A binder for this site on bacterial ribosome-binding factor A faces a mixed chemical problem. Aromatic and aliphatic side chains lie among threonines and charged residues, across strands, loops and flanking helices, and the binder has to cover the greasy parts without stranding polar groups away from water.

Target sequence: MSIRTERVASVIKERIGEILIHDYSDPSNGFITVTDVKMTPDLKIAKVYFSVFGNEIVQSKAMKMLEGGKQHIRGMVASSVRLKFAPALQFFLDHTLEEADRINRLINKIHENDNKPSDDSE

Starting minibinder, 92 residues: SEDEELAGFSREQRDAIRLGRLRYRIKKALERLYAVLKGGPDADFAEADRRMREIDAIFAALAPFDSQLAKLFRDIYRRMKLYAERQRRKAQ

Co-folded model of the target and the binder:
């Protein structure tokens, strides 16, 4: 990885994070956060990985909103990087929260089997 | 004891289990805060503040576990706090 590629990715990550806080914080689209940005070696594409705190419907709405706003977001990012051409944005849903949730459900089932208390009718 | 419960696991596995238990608690607390914040300017902000104090306490317990998922939950919580502050201002 080049230092230039990593620095550009870091700037883009921070800038998109700010854009999401300011313009995309409405709960109807969930709470969206950028988890990673990876540049192609030619710096023409920024792969933006994001997470949505919300159910699958909210996640779908968030993706549609980002795709619909892609060119606007690209323009705002372009003003923050000093490149000949603003990179194209590709948005990818990061499933880290869903994987953690699956593991938690398995852990909770194990605990439920081992030390399930009697039913307290309170 | 918890140390004995986890003795058969590597250090990394023990940390992952403890982190998983904290993740479950923080995720549920964030869901409760989310439900309060759905009221927008009409939200019960005293309830939101109580939920935030609970979340702060869970993050204090999470602090020894510097993980990418913990950083994600902190960012989500920061966004919820910013949203709540904006809605509180609209309600004034």
């Amino acid at each position: 990885m080049s230092i230039r590629t990593e620095r550009v990715a870091s700037v883009i990550k921070e800038r998109i994070g700010e854009i999401l806080i300011h313009d995309y914080s409405d709960p109807s689209n969930g709470f969206i956060t950028v988890t990673d940005v990876k540049m192609t070696p030619d710096l023409k594409i920024a792969k933006v990985y994001f997470s949505v705190f919300g159910n699958e419907i909210v996640q779908s709405k968030a993706m549609k909103m980002l795709e619909g706003g892609k060119q606007h977001i690209r323009g705002m990012v372009a003003s923050s990087v000093r490149l000949k051409f603003a990179p194209a944005l590709q948005f990818f849903l990061d499933h880290t929260l869903e994987e953690a949730d699956r593991i938690n459900r398995l852990i909770n089932k194990i605990h439920e089997n081992d030390n399930k208390p009697s039913d307290d009718s309170e | 004891s918890e140390d004995e419960e986890l003795a058969g696991f590597s250090r990394e596995q023990r940390d992952a289990i403890r982190l998983g238990r904290l993740r479950y608690r923080i995720k549920k607390a964030l869901e409760r805060l989310y439900a309060v914040l759905k009221g927008g300017p009409d939200a019960d902000f005293a309830e939101a503040d109580r939920r935030m104090r609970e979340i702060d306490a869970i993050f204090a317990a999470l602090a020894p576990f510097d993980s990418q998922l913990a950083k994600l939950f902190r960012d989500i919580y920061r966004r919820m706090k910013l949203y709540a502050e904006r809605q509180r201002r609209k309600a004034q």

All structures and binding effects described here come from computational prediction, not from experiment.

The starting binder engages through helices 2 and 4. Its Leu30, Glu31, Tyr34, Ile76 and Met80 gather around target Phe53, while its Leu72, Asp75 and Arg79 meet target Thr33. Each step mutates the reference, meaning the best design so far, and is compared with it.

Changing binder Glu31 to Phe leaves predicted binding about the same. Either side chain rests against target Phe53 from helix 2, so offering that ring an aromatic partner here brings no evident benefit. The starting design remains the reference.

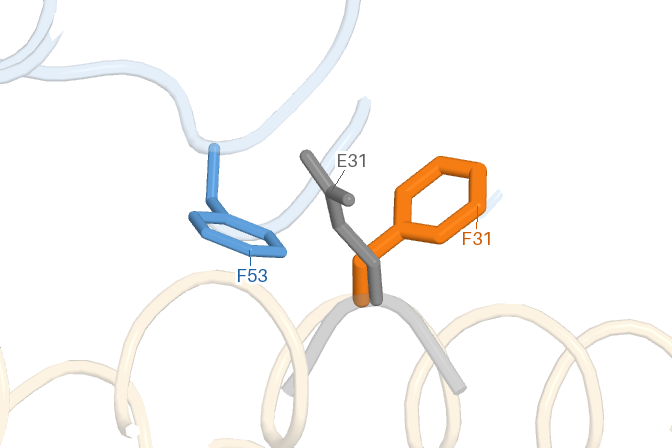
Binder Glu31 to Phe beside target Phe53, with the old side chain gray, the new one orange and the target blue. Each close-up shows one of several predicted models, with close polar atoms joined by dashes; the discussion ignores those that don't recur across predictions.

Together, binder Leu30 to Ala and Met80 to Tyr are predicted to impair binding severely. In the reference both touch target Phe53, and the methionine also reaches target Phe31; the mutant cannot be placed reliably on the target. Alanine may leave a hollow and tyrosine may crowd the rings, but their effects cannot be separated.

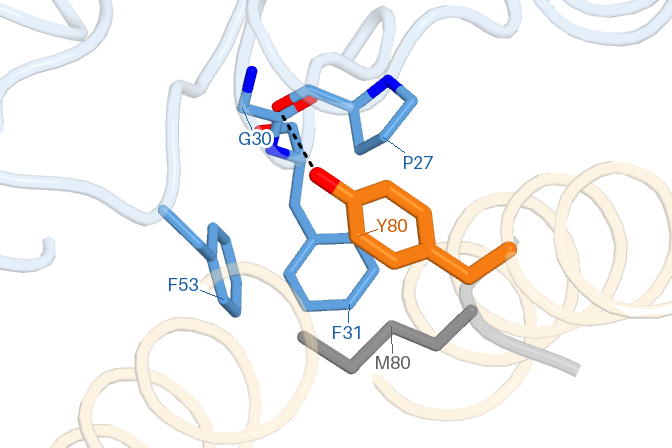
Binder Met80 to Tyr, with target Pro27, Gly30, Phe31 and Phe53.

Binder Gly20 to Ser with Gln68 to His makes little difference to predicted binding. Where the glycine grazes target Asn104, the serine hydrogen-bonds to target Asn108, while position 68 has no lasting contact either way. Binder Leu72 also loses touch with target Thr33. The added hydrogen bond comes with no net gain, and neither mutation is kept.

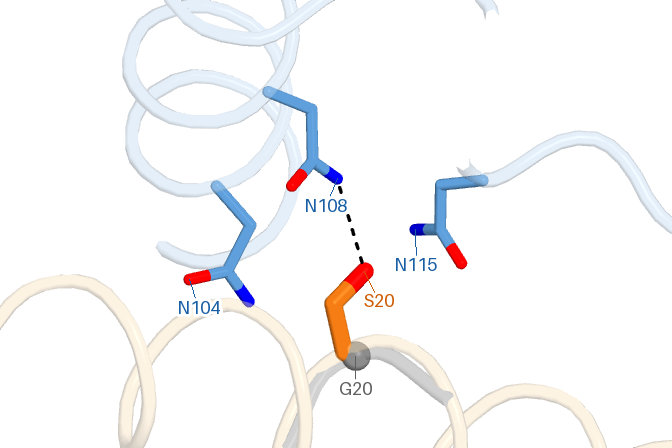
Binder Gly20 to Ser near target Asn104, Asn108 and Asn115, with the old binder overlaid on the new pose.

Binder Leu72 to Asn is predicted to improve binding greatly. The leucine, on helix 4, lies against target Thr33, Ser51 and Leu97, whereas asparagine only brushes target Thr33, Thr35, Thr96 and Leu97. Its neighbours gain contacts, however: binder Phe73 now reaches target Phe53 and Ala100, and binder Ile76 reaches target Thr33. A smaller, polar residue probably suits this hydroxyl-rich patch and lets the helix settle. This variant becomes the reference.

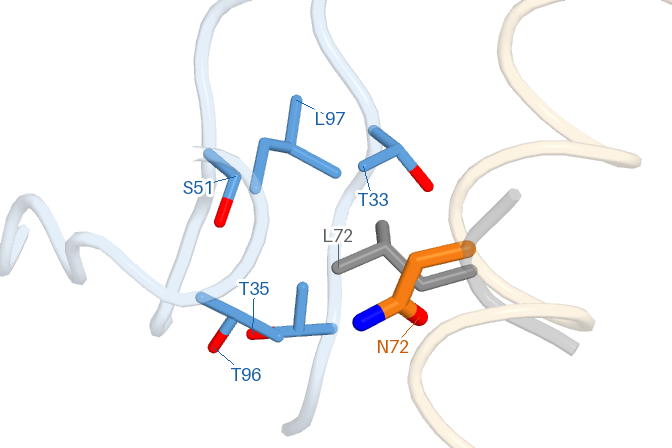
Binder Leu72 to Asn among target Thr33, Thr35, Ser51, Thr96 and Leu97.

Mutating binder Asp75 to Phe sharply impairs predicted binding. The aspartate, a turn further along helix 4, touches target Thr33 and hydrogen-bonds to it. Phenylalanine cannot make that bond and lies against target Gly17 instead, apparently a poor exchange for a specific polar interaction with the strand.

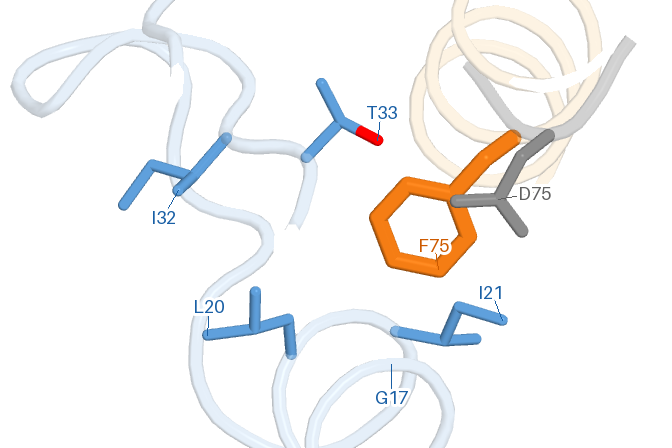
Binder Asp75 to Phe, with target Gly17, Leu20, Ile21, Ile32 and Thr33.

The step from binder Leu30 to Ile is predicted to impair binding. Both isomers contact target Phe53, so the contacts alone do not explain the loss. Branching close to the backbone may fit the ring, or helix 2 itself, less comfortably.

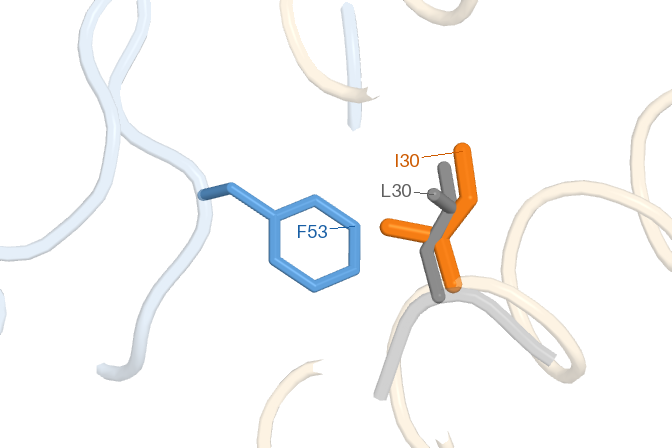
Binder Leu30 to Ile next to target Phe53.

Pairing binder Asn72 to Gln with Arg79 to Tyr strongly impairs computed binding. Glutamine contacts target Thr35, Thr96 and Leu97 and hydrogen-bonds to target Ser51. Tyrosine lies against target Ile21, Ile32 and Thr33, giving up the arginine's hydrogen bonds to the backbone of target Gly17 and Ile32. Meanwhile binder Asp75 loses its hold on target Thr33, and binder Phe73 leaves target Phe53. The new side chains may gain their contacts at their neighbours' expense, though neither can be blamed alone.

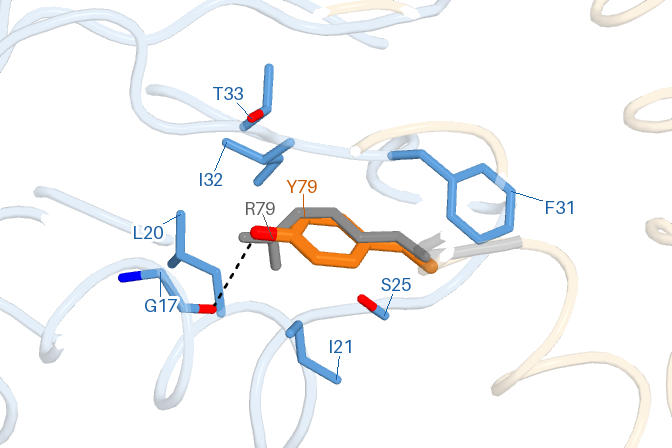
Binder Arg79 to Tyr, with target residues including Gly17, Ile21, Ile32 and Thr33.

Enlarging binder Phe73 to Trp is expected to impair binding. The indole keeps contact with target Phe53 and Leu97 but loses target Ala100, which suggests that the smaller ring better fits this space between the target's strand and helix.

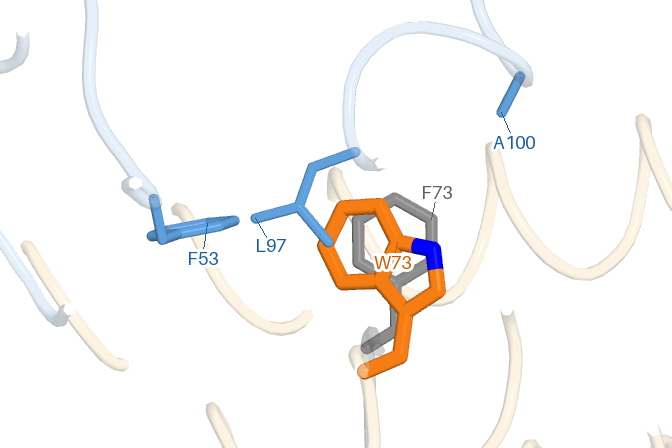
Binder Phe73 to Trp amid target Phe53, Leu97 and Ala100.

With binder Ala16 to Ser, predicted binding is essentially unchanged. This helix 2 position makes no persistent contact with the target in either form, so the hydroxyl has no partner there. The reference still carries only Leu72 to Asn.

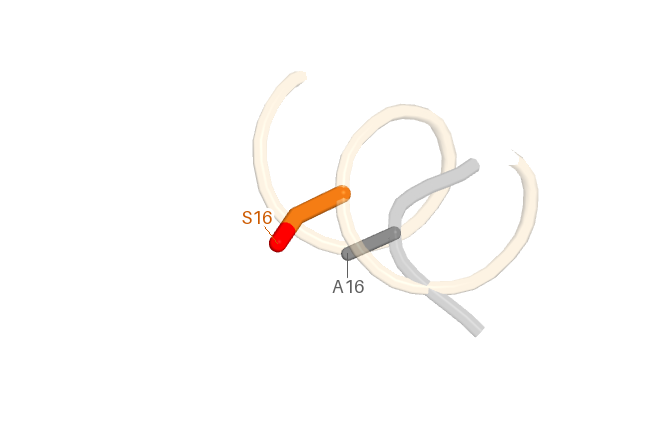
Binder Ala16 to Ser, with no target residue near enough to draw.

Binder Tyr83 to Leu and Arg86 to Lys, made together on helix 4, are predicted to impair binding. Leucine keeps the tyrosine's contact with target Phe31 but not with target Pro27. Where arginine only skims the target, lysine hydrogen-bonds to its Ser25 and the backbone of its Ile21 and His22. The binder shifts, and its Tyr34 trades a backbone hydrogen bond at target Pro27 for one at target Phe31 and loses target Phe53. The new bonds seem not to repay the disturbed aromatic packing, although this step isolates neither mutation.

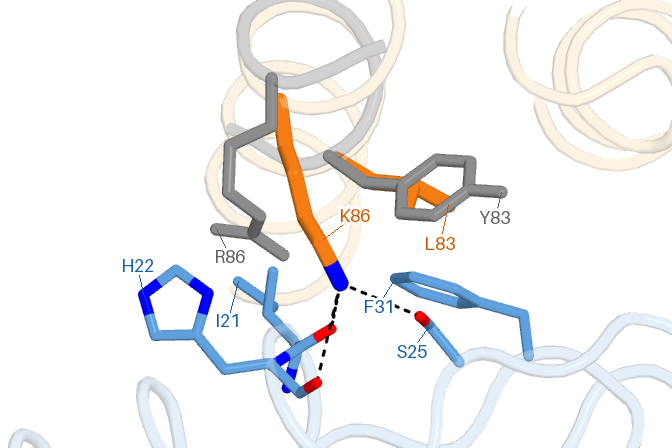
Binder Arg86 to Lys and Tyr83 to Leu near target Ile21, His22, Ser25 and Phe31, with the old binder overlaid on the new pose.

Binder Asp75 to Thr badly impairs modelled binding. Threonine hydrogen-bonds to target Lys13 in place of target Thr33. Despite some new contacts elsewhere, binder Leu69 loses target Leu97 and Ala100, and binder Phe73 loses target Phe53. Since an aromatic and a small polar replacement both forfeit the bond to Thr33, that particular interaction probably matters more than polarity in general.

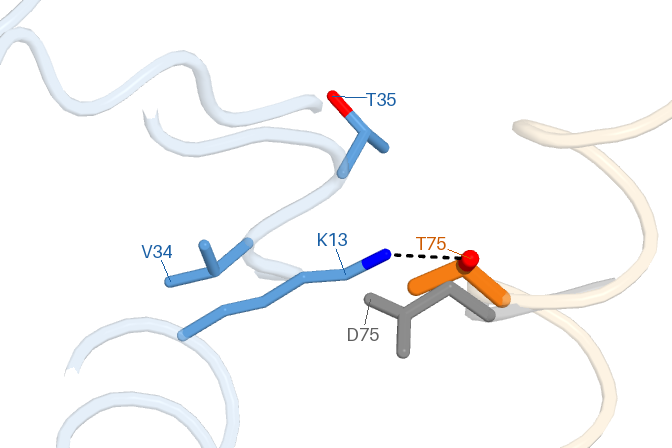
Binder Asp75 to Thr near target Lys13, Val34 and Thr35, with the old binder overlaid on the new pose.

Predicted binding holds steady when binder Tyr83 is changed to Phe. The ring still meets target Pro27 and Phe31, although binder Ile76 slips off target Leu97. The hydroxyl appears dispensable, but with no gain from removing it, the reference keeps tyrosine.

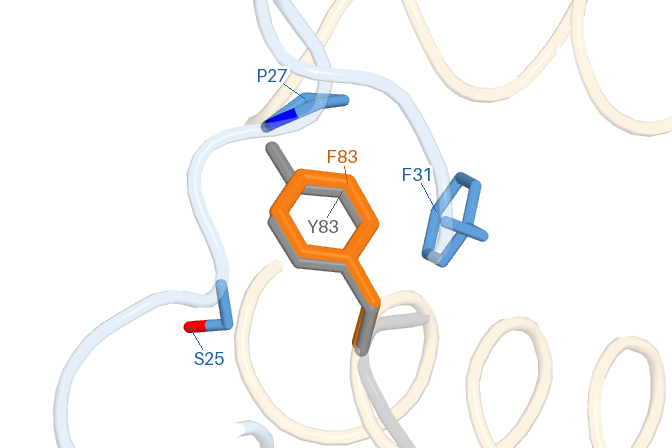
Binder Tyr83 to Phe beside target Ser25, Pro27 and Phe31.

Changing binder Met80 to Ile is predicted to impair binding greatly. Isoleucine still touches target Phe31 and Phe53, but the binder moves. A few contacts form, while its Tyr34 loses the hydrogen bond to the backbone of target Pro27 and its Leu69 leaves target Leu97 and Ala100. Flexible, unbranched methionine plausibly adapts to the two rings in a way that a stiffer side chain cannot.

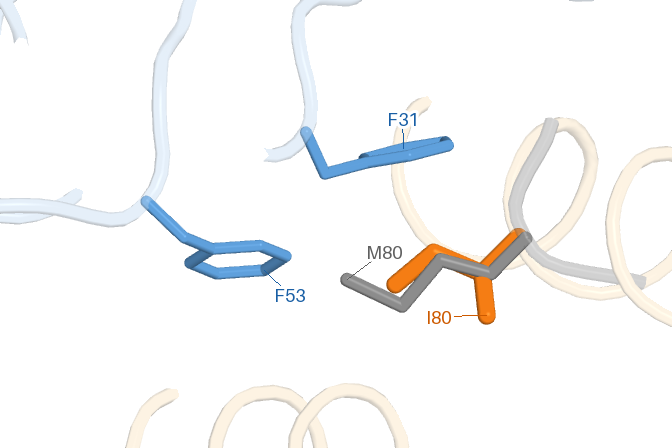
Binder Met80 to Ile against target Phe31 and Phe53, with the old binder overlaid on the new pose.

Shortening binder Glu5 to Asp is about neutral for predicted binding. This helix 1 residue stays in contact with target His111 but no longer hydrogen-bonds to it, so that bond seems to contribute little.

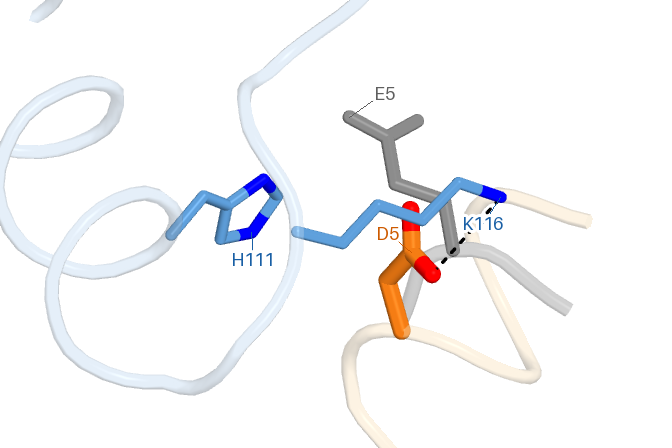
Binder Glu5 to Asp, with target His111 and Lys116.

The charge reversal of binder Arg86 to Glu has no appreciable effect on computed binding. Arginine makes only glancing contact with target Ile21 and Ser25, and glutamate makes none that persists. In this reference, the position looks indifferent to charge.

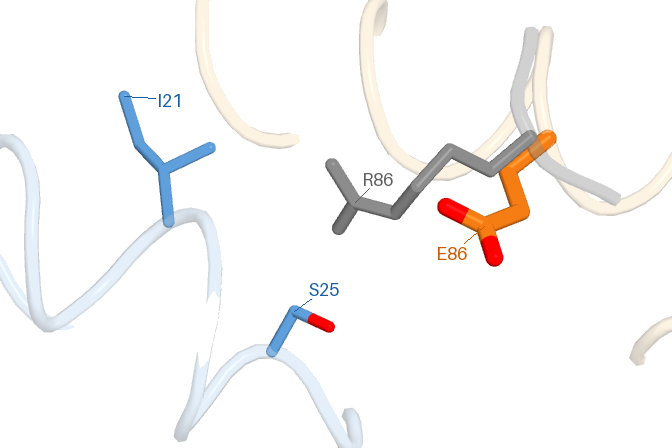
Binder Arg86 to Glu near target Ile21 and Ser25.

Binder Tyr83 to Gly is predicted to impair binding drastically. The ring that covers target Pro27 and Phe31 is gone, and no dependable bound arrangement emerges. Glycine may also loosen helix 4, but alongside the phenylalanine and leucine variants, the result points to a need for an aromatic ring.

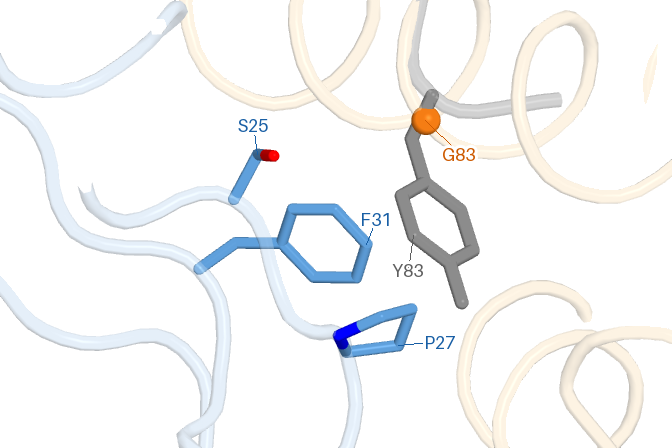
Binder Tyr83 to Gly, with target Ser25, Pro27 and Phe31.

Mutating binder Arg23 to Leu improves predicted binding. From helix 2, arginine lightly touches target Ala100 and Ile103, and leucine just grazes Ala100, so the contacts offer no clear explanation. Removing a charge beside a nonpolar stretch of target helix may help. Leu23 joins Asn72 in the reference.

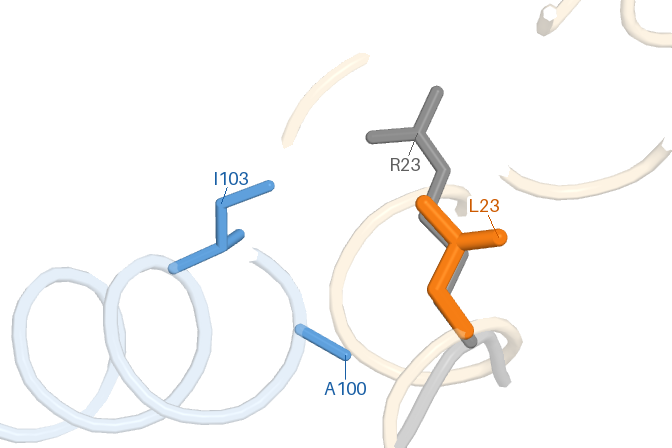
Binder Arg23 to Leu near target Ala100 and Ile103.

Together, binder Arg79 to Gly and Leu82 to Val are predicted to improve binding. Glycine gives up the hydrogen bonds to the backbone of target Gly17 and Ile32 and scarcely meets the target, while position 82 moves from target Ile21 to His22. Binder Asn72 now sits against target Thr33 and hydrogen-bonds to it, and binder Asp75 gains contact with target Ile21. Less bulk may let helix 4 seat better, though the credit belongs to the pair. Both mutations enter the reference.

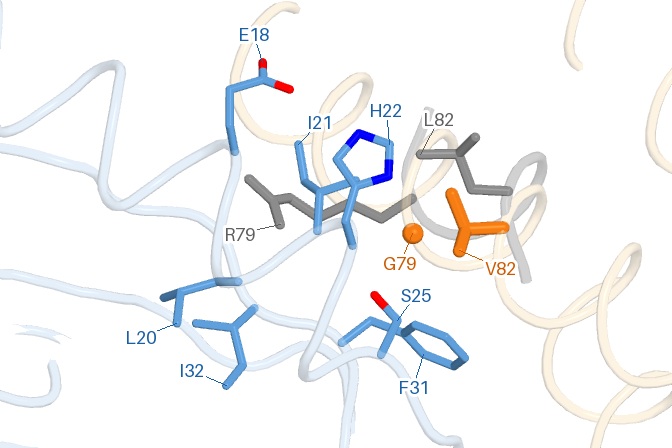
Binder Arg79 to Gly and Leu82 to Val, with target residues including Ile21, His22, Ser25, Phe31 and Ile32.

Binder Leu30 to Lys impairs predicted binding and is not kept. Lysine still lies against target Phe53, so no lost contact accounts for the result. As with isoleucine, the shape may be a poorer match, and bringing a charge into a nonpolar cluster could add a cost.

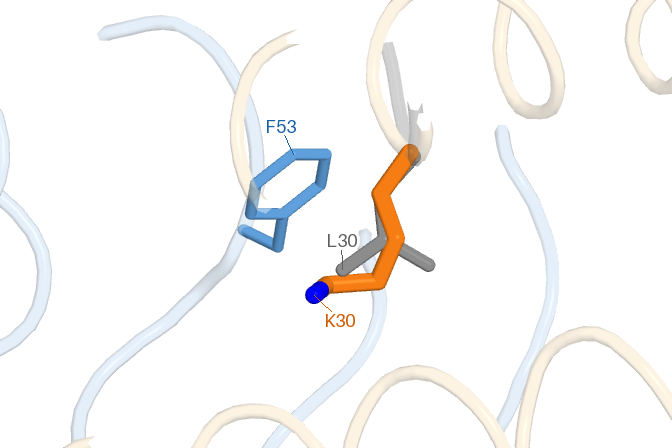
Binder Leu30 to Lys next to target Phe53.

The best design in the series carries Arg23 to Leu, Leu72 to Asn, Arg79 to Gly and Leu82 to Val. It is predicted to bind far better than the start, with a confidently modelled interface.

Its sequence: SEDEELAGFSREQRDAIRLGRLLYRIKKALERLYAVLKGGPDADFAEADRRMREIDAIFAALAPFDSQLAKNFRDIYRGMKVYAERQRRKAQ

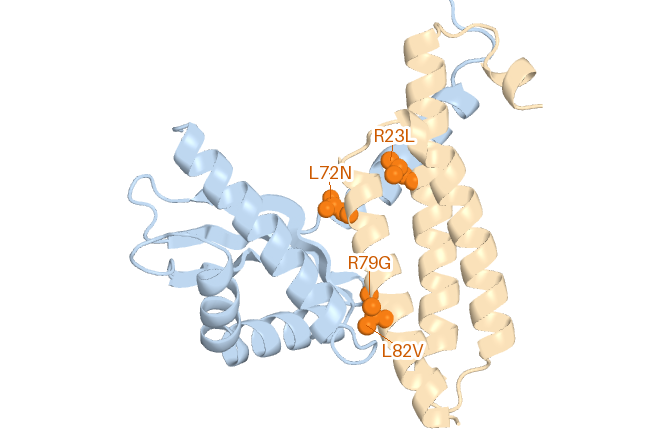
The whole final complex, with the target pale blue, the binder pale orange and the side chains that differ from the start as orange spheres.

The predictions favor a binder that fits closely shaped nonpolar side chains around target Phe31 and Phe53. On the binder, that means leucine at 30, phenylalanine at 73, flexible methionine at 80, and tyrosine or phenylalanine at 83, which also covers target Pro27. Binder Tyr34 and Ile76 complete this cluster, and binder Lys27 forms a salt bridge with target Asp101, though none of these is varied here. Around target Thr33 the preference turns polar, with binder Asn72 and Asp75 both supplying hydrogen bonds. Smaller residues at binder 79 and 82 are favored as a pair, as is leucine over arginine at 23.

The predictions argue against isoleucine at binder 30 or 80, lysine at 30, a larger ring at 73, leucine at 72, and loss of either the aspartate at 75 or the ring at 83. The mutations tried at binder 5, 16, 20, 31 and 68, and glutamate at 86, matter little. On this target, a side chain is best judged by how the whole helix seats around it, since extra contacts at one position can accompany weaker predicted binding.